# An antibody Fv against the arginine-rich face of a PilZ domain

An arginine-rich surface poses a mixed chemical problem. Each guanidinium group carries a positive charge and donates hydrogen bonds, yet its flat face and the aliphatic stem behind it can also lie against nonpolar side chains. The surface considered here belonged to a PilZ domain-containing protein from Hyphomicrobiales, and the binder was an antibody Fv. All structures and changes in binding came from computation, not from experiment.

Target sequence: MAHNPRAGDRRRVLKGAKIVFRNSSSVVDCTVRNLSDAGARLDVPSQAGIPDHFDLLIGGGDKPVKCVVRWRRLASIGVAFET

Starting design: VH: QVQLQESGPGLVAPSQSLSITCTVSGFSLTSAAVNWVRQPPGKGLEWLGMIYYDGGTEYNSALKSRLSISKDNSKSQVFLKMNSLHTDDTARYYCARFTNGTIDYWGQGTTVTVSS VL: DIVLTQSPASLSASVGETVTITCRASGNIDKDLAWYQQKQGKSPQLLVYYASNLADGVPSRFSGSGSGTQYSLKINSLQPDDFGSYYCQHEDFPFTFGGGTKLEIK

A model of the two together, with the target as the first chain:
Amino acid sequence: MAHNPRAGDRRRVLKGAKIVFRNSSSVVDCTVRNLSDAGARLDVPSQAGIPDHFDLLIGGGDKPVKCVVRWRRLASIGVAFET
Amino acid sequence: QVQLQESGPGLVAPSQSLSITCTVSGFSLTSAAVNWVRQPPGKGLEWLGMIYYDGGTEYNSALKSRLSISKDNSKSQVFLKMNSLHTDDTARYYCARFTNGTIDYWGQGTTVTVSS
Amino acid sequence: DIVLTQSPASLSASVGETVTITCRASGNIDKDLAWYQQKQGKSPQLLVYYASNLADGVPSRFSGSGSGTQYSLKINSLQPDDFGSYYCQHEDFPFTFGGGTKLEIK
Repeated sequence: MAHNPRAGDRRRVLKGAKIVFRNSSSVVDCTVRNLSDAGARLDVPSQAGIPDHFDLLIGGGDKPVKCVVRWRRLASIGVAFET
Repeated sequence: QVQLQESGPGLVAPSQSLSITCTVSGFSLTSAAVNWVRQPPGKGLEWLGMIYYDGGTEYNSALKSRLSISKDNSKSQVFLKMNSLHTDDTARYYCARFTNGTIDYWGQGTTVTVSS
Repeated sequence: DIVLTQSPASLSASVGETVTITCRASGNIDKDLAWYQQKQGKSPQLLVYYASNLADGVPSRFSGSGSGTQYSLKINSLQPDDFGSYYCQHEDFPFTFGGGTKLEIK
């Protein structure tokens, strides 16, 4: 809840990422768009088949971020980051 | 049928606080987000902020220091509070549903006049 | 923040004409753009989302197009019910609206 508004402000980015679910047996490539400390927009080939909860690996990073879906379009998903 | 209805004070003095209630029906606040948008008389639309189903919020950065959005899921109500009012905050205030990444249904709006 | 510049600010047209309203973004918005119609004294209503998808119940004589920074709303065969104001909106955070286009009967 309480966070630095400037640290939490959304930024327009364009970063590759991977959506990972089913104990890492399923992976979907995506692009991270609008990003903050609290959430992001992910552009995907299709939102179909992507669950409401998943891990997100941004860029070449090795530490996944747990996500919950806030909204879905056909080719994009808004997520909140869980801690 | 999806409906949203705003209820506000009508007339408010400068430097005071504005409180508006959006009552929704036809959908659950646990499954959809709600935006607040205002329109000064004879002018265009300005997005104020939103509240997600999980209670998370986003705000217009220019107004963020004066705004607070909250909700009561069990009462199907969303609340907008704006502090330190100026006369240029005079506007029609709308709440609007956000689903599938888009604002799809709007309330009828409530007019708030900021004047002494 | 993305600034949306609509043109023209107003126009007059006759029933049956075809009109095009434009919306220019201050930076690439990758089709994250909606169009709304607002009739005098009424609330906005969604017409188009993601640049070109018609909202449910919107007549097919409305169409949206564009990419990058340039977007358009086209209205074929204007009907009396089409007169009012039109707003574009950037559909990614932070949400911003264009200044509006008022469409009046000639």

Binder residues are labelled VH or VL and numbered sequentially along each chain. In the starting model, VH faced target Arg10 and the strand running from Val69 to Arg73, while VL met target Arg10, Arg12, Arg33, Asn34, Arg41 and Arg73. Each variant was made from the running best, initially the starting design, and compared with it.

## CDR-H3 and CDR-H2 along the target strand

VH G101Q, in CDR-H3, was predicted to bind worse. VH Gly101 had formed a backbone hydrogen bond to target Arg73, and the variant could not be placed reliably on the target. Glycine may allow a close approach or a loop conformation that glutamine does not.

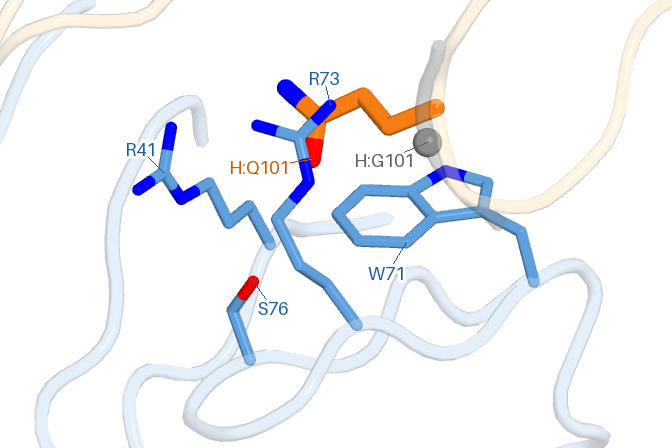
VH G101Q is shown near target Arg41, Trp71 and Arg73, with the old side chain gray, the new one orange and target residues blue. Throughout, dashed lines are the polar contacts of just the one model drawn; a bond that most other predictions lack is treated as absent in the text.

Predicted affinity was lower for VH Y52R, in CDR-H2. The tyrosine had rested against target Arg70, whereas the arginine variant had no dependable binding geometry. Exchanging an aromatic ring for a positive charge beside a target arginine was plausibly unfavorable.

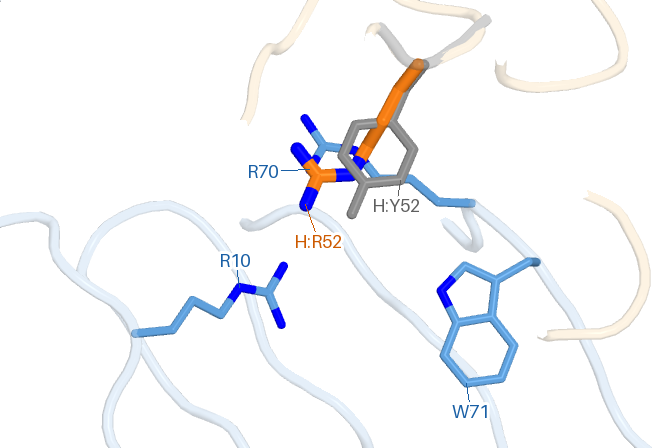
VH Y52R is overlaid on the earlier design's pose, with target Arg10, Arg70 and Trp71.

## The VL contacts around target Asn34 and Arg41

The predicted effect of VL F93H, in CDR-L3, was negative. VL Phe93 had lain against target Arg10 while its backbone hydrogen-bonded to target Asn34. The histidine variant's position was uncertain, and its more polar ring may have been a poorer partner for the arginine stem.

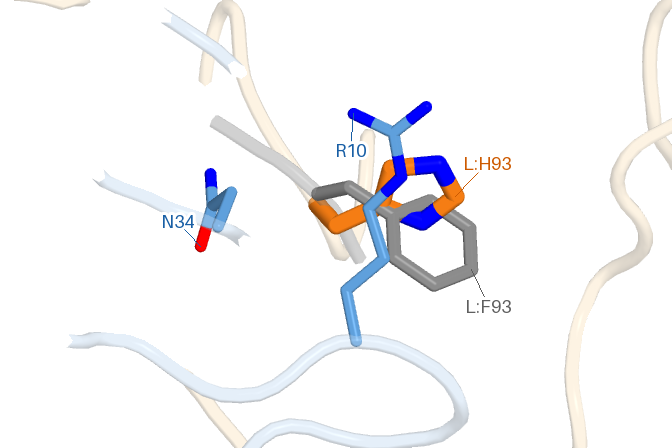
VL F93H is shown with target Arg10 and Asn34.

VL D32Y+F93N was expected to reduce affinity. In CDR-L1, VL Asp32 had formed salt bridges with target Arg33, Arg41 and Arg73, which a neutral tyrosine cannot make. The second mutation put a small polar amide in place of the ring beside target Arg10. No reliable complex emerged, and either mutation could have been responsible.

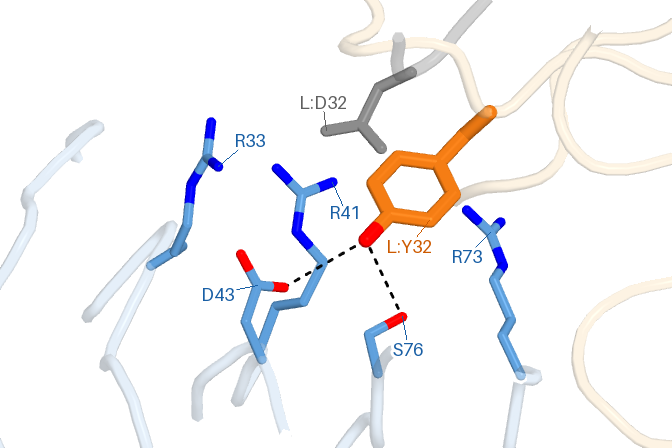
VL D32Y is shown among target Arg33, Arg41, Asp43 and Arg73.

## CDR-H2 around target Arg70

VH Y52F was predicted to bind worse. It kept the ring that had contacted target Arg70 and removed only the hydroxyl, yet the binding geometry became uncertain. No hydrogen bond to the target had been assigned to that hydroxyl, so the contacts did not explain the loss.

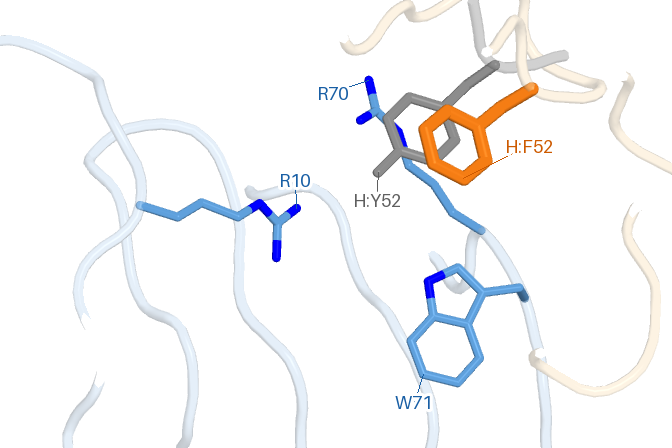
VH Y52F is shown with target Arg10, Arg70 and Trp71.

For VH Y52L, predicted affinity was lower. Leucine offered a branched aliphatic surface instead of the flat ring beside target Arg70, and the model did not settle on a pose. Hydrophobicity alone appeared insufficient at this position.

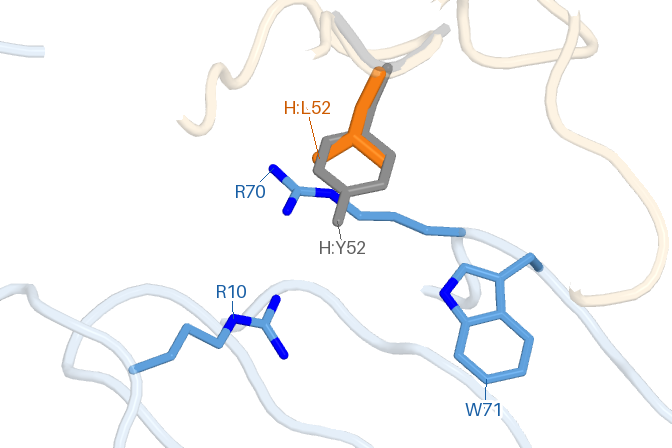
VH Y52L is superimposed on the earlier design's pose beside target Arg10, Arg70 and Trp71.

VH Y53I had a negative predicted effect. VH Tyr53 had both contacted target Arg70 and hydrogen-bonded to the backbone of target Val69. Isoleucine has neither a ring nor a hydroxyl, and the variant could not be positioned with confidence.

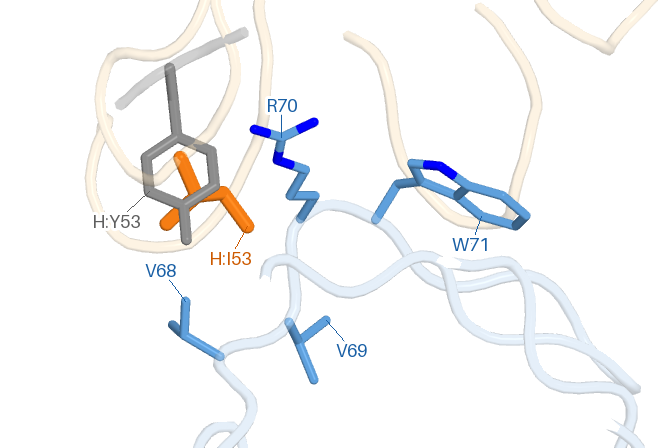
VH Y53I is shown next to target Val68, Val69, Arg70 and Trp71.

VH Y53F was expected to enhance affinity and became the running best. Phenylalanine preserved the contact with target Arg70 but gave up the hydrogen bond to Val69. Elsewhere, VH Lys64 gained a hydrogen bond to the backbone of target Ala7, VL Asp92 gained a salt bridge with target Arg12, and VL Glu91 lost one with target Arg73. Read alongside the isoleucine result, this suggested that the ring was the useful part. A hydrogen bond does not always repay the cost of taking a hydroxyl out of water.

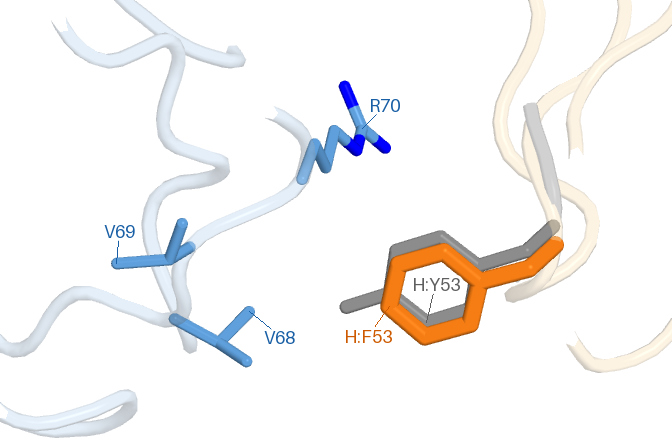
VH Y53F is shown with target Val68, Val69 and Arg70.

VH F53Y+VL A55L was predicted to bind worse. The first mutation restored the hydroxyl near target Val69, and the second enlarged a CDR-L2 residue that had made no consistent target contact. The pose was uncertain. The outcome agreed with a preference for phenylalanine at VH 53, although the leucine may also have contributed.

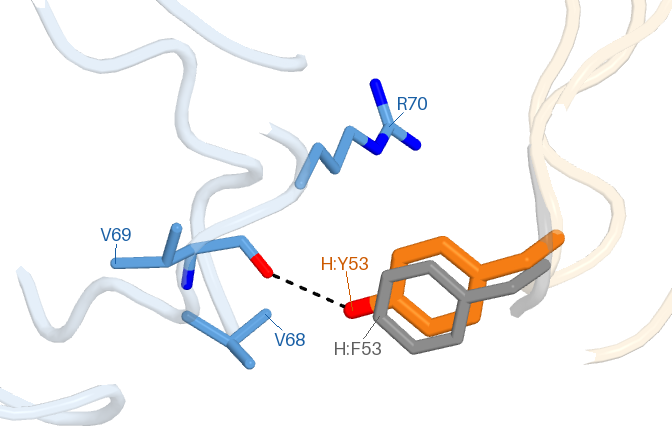
VH F53Y is shown beside target Val68, Val69 and Arg70.

VH Y52W left predicted affinity about the same and was not carried forward. The indole kept the contact with target Arg70 and also reached target Trp71, while the salt bridge between VL Glu91 and target Arg73 returned. These additions brought no clear gain. Tryptophan and tyrosine both combine a broad ring with a polar group, which may explain why they were tolerated where phenylalanine and leucine were not.

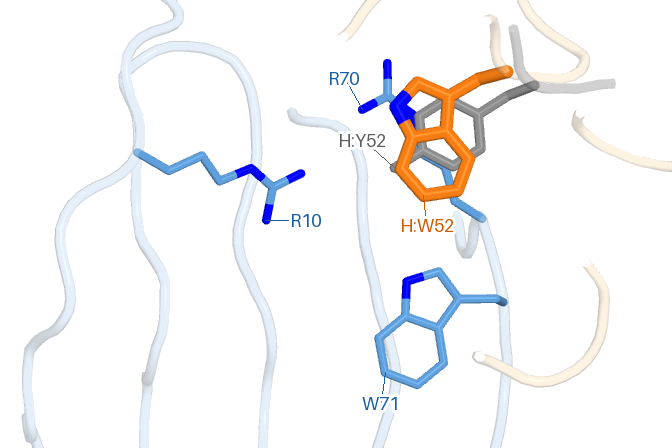
VH Y52W is shown with target Arg10, Arg70 and Trp71.

## The VL loops and CDR-H1

The predicted effect of VL F93L was positive, making this variant the running best. Leucine retained both the contact with target Arg10 and the backbone hydrogen bond to target Asn34. VL Tyr50 now reached target Leu74, and VL Glu91 lay against target Arg73, trading a backbone hydrogen bond for a salt bridge. The bond from VH Lys64 to target Ala7 was lost. Given the histidine result, VL 93 appeared to need a nonpolar side chain but not a ring.

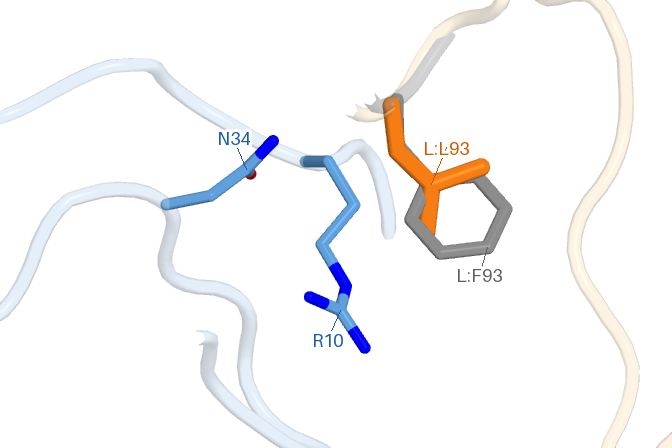
VL F93L is shown beside target Arg10 and Asn34.

VL D30Y, in CDR-L1, had an essentially neutral predicted effect and was not retained at this step. The aspartate had contacted target Arg33 and formed a salt bridge with it, whereas tyrosine lay against both Arg33 and Leu14. VH Thr102 gained a hydrogen bond to target Arg73. However, VL His90 and VL Asp92 lost their polar contacts with target Arg12, and VL Tyr50 left target Leu74. The gains and losses may have roughly cancelled.

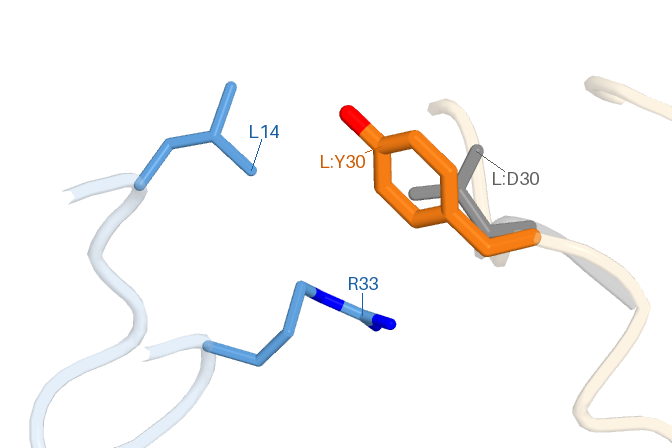
VL D30Y is shown with target Leu14 and Arg33.

Predicted affinity was little changed by VL N53K, in CDR-L2, and the running best stood. The asparagine had only grazed target Leu74, and lysine made no persistent target contact. VL Asp30 also lost its close packing with target Arg33. The added positive charge probably mattered little because it sat at the margin of the interface.

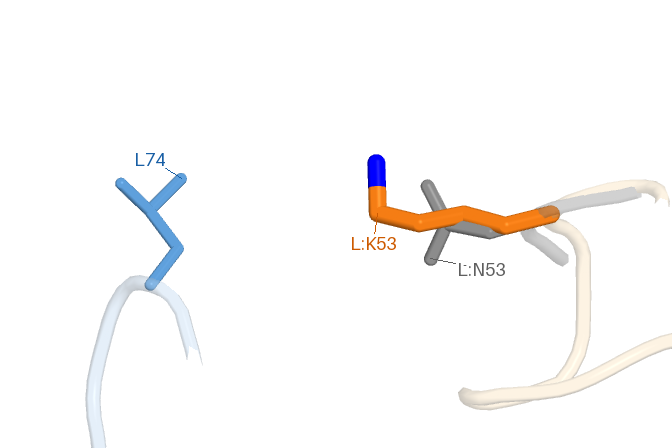
VL N53K is shown near target Leu74.

VH A33G+VL D30Y was predicted to bind better, and both mutations entered the running best. VH 33, in CDR-H1, had no steady target contact as either alanine or glycine. VL Tyr30 lay against target Arg33 in place of the salt bridge. VH Thr102 and the backbone of VH Asn100 gained hydrogen bonds to target Arg73, and VH Lys64 regained its bond to target Ala7. The same contacts with target Arg12 and Leu74 were lost as with VL D30Y alone.

Because VL D30Y alone had been neutral, the glycine probably contributed, perhaps by giving neighboring loops room to adjust. It was not tested separately, so its effect may have depended on the tyrosine.

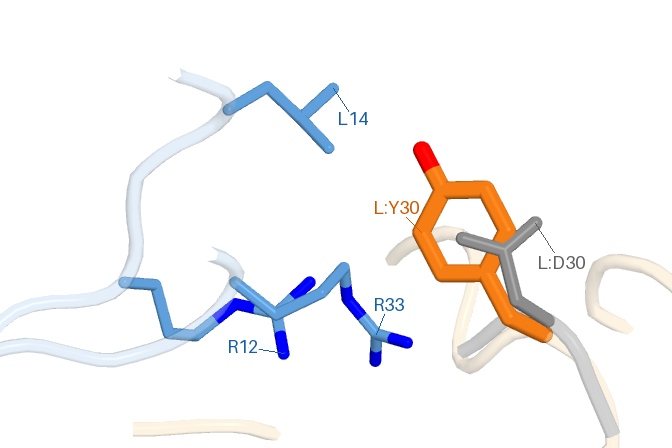
VL D30Y is shown with target Arg12, Leu14 and Arg33.

## The VH contacts from target Arg70 to Arg73

VH Y52Q was expected to reduce affinity sharply. Glutamine offered hydrogen-bonding groups but no aromatic face for target Arg70, and no trustworthy pose was obtained. Polarity without a ring appeared insufficient at this position.

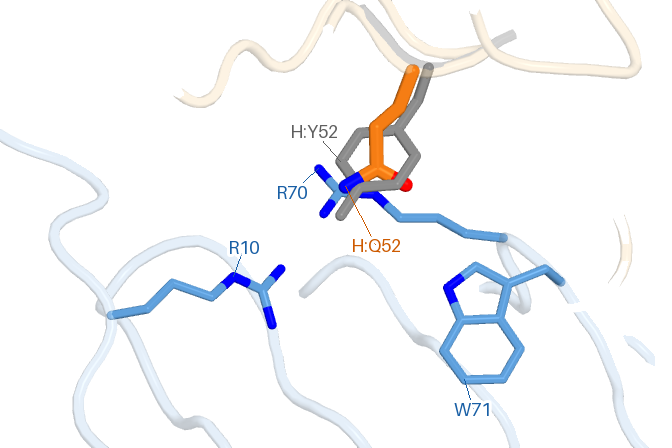
VH Y52Q is shown with target Arg10, Arg70 and Trp71.

VH Y52R, made this time on the updated running best, was predicted to bind far worse. With the ring beside target Arg70 replaced by a cation, the complex was again poorly defined. The mutations acquired elsewhere had not made this substitution tolerable.

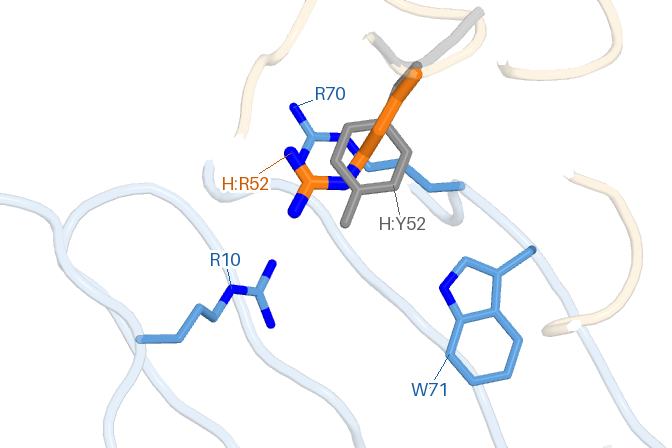
VH Y52R is laid over the earlier design's pose near target Arg10, Arg70 and Trp71.

Predicted affinity was much lower for VH F98L, in CDR-H3. VH Phe98 had rested against target Trp71, and the leucine variant could not be placed reliably. The same exchange had been favorable at VL 93 beside an arginine, but the flat indole here may have required a larger, aromatic partner.

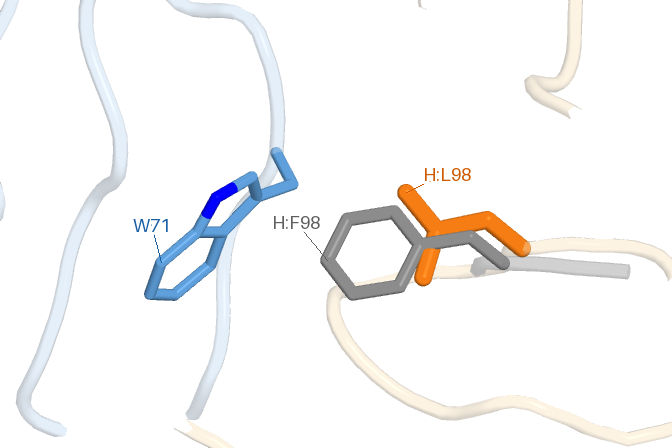
VH F98L is shown with target Trp71.

VH T102R, also in CDR-H3, had a strongly positive predicted effect and became the running best. Threonine had hydrogen-bonded to target Arg73, whereas the new arginine lay against that residue with the two positive charges close together. VL Glu91 exchanged its salt bridge with target Arg73 for a backbone hydrogen bond. Guanidinium groups can stack despite their like charges, and nearby carboxylates such as VL Asp32 may have offset the repulsion. This remained an inference, and the contacts alone did not account for the size of the gain.

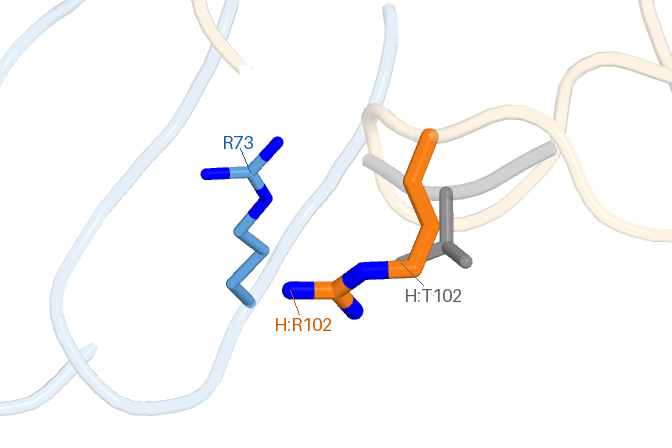
VH T102R is shown with target Arg73.

## The assembled interface

The best design overall carried VH A33G+Y53F+T102R and VL D30Y+F93L. It was predicted to bind far better than the starting design, and its interface was modelled with confidence.

Final design: VH: QVQLQESGPGLVAPSQSLSITCTVSGFSLTSAGVNWVRQPPGKGLEWLGMIYFDGGTEYNSALKSRLSISKDNSKSQVFLKMNSLHTDDTARYYCARFTNGRIDYWGQGTTVTVSS VL: DIVLTQSPASLSASVGETVTITCRASGNIYKDLAWYQQKQGKSPQLLVYYASNLADGVPSRFSGSGSGTQYSLKINSLQPDDFGSYYCQHEDLPFTFGGGTKLEIK

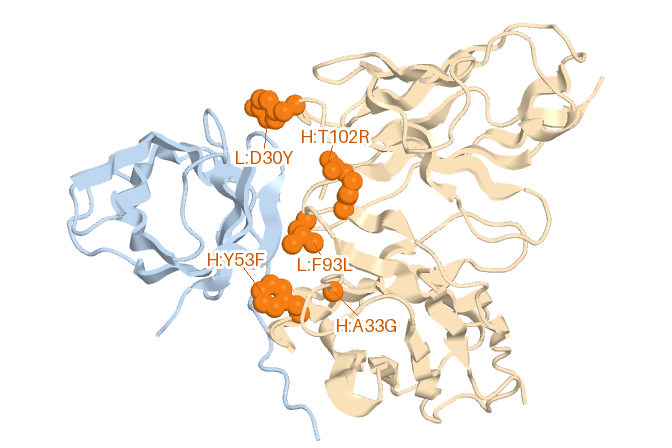
The final complex is shown with the target in pale blue, the binder in pale orange and the side chains that differ from the start as orange spheres.

## What the target favors

The predictions favored aromatic side chains against target Arg70 and Trp71. VH 52 suited tyrosine or tryptophan, while VH 53 and VH 98 suited phenylalanine. Beside target Arg10, nonpolar leucine was preferred at VL 93. Near target Arg73, the models favored glycine at VH 101 and arginine at VH 102, with backbone hydrogen bonds from VH Asn100, VH Gly101 and VL Glu91. Tyrosine at VL 30, against target Arg33, was an improvement only together with glycine at VH 33.

Acidic residues supplied the complementary charge. VL Asp32 paired with target Arg33, Arg41 and Arg73, VL Asp92 with Arg41, VH Asp54 with Arg70, and VH Glu58 with Arg10. The case for keeping them rested mainly on these modelled contacts, since none was mutated alone.

The predictions argued against losing the rings at VH 52, 53 and 98, removing the hydroxyl at VH 52, enlarging VH Gly101, or placing a polar side chain at VL 93. Positive charge depended on position: arginine was disfavored in place of the VH 52 ring beside target Arg70, but strongly favored at VH 102, alongside target Arg73.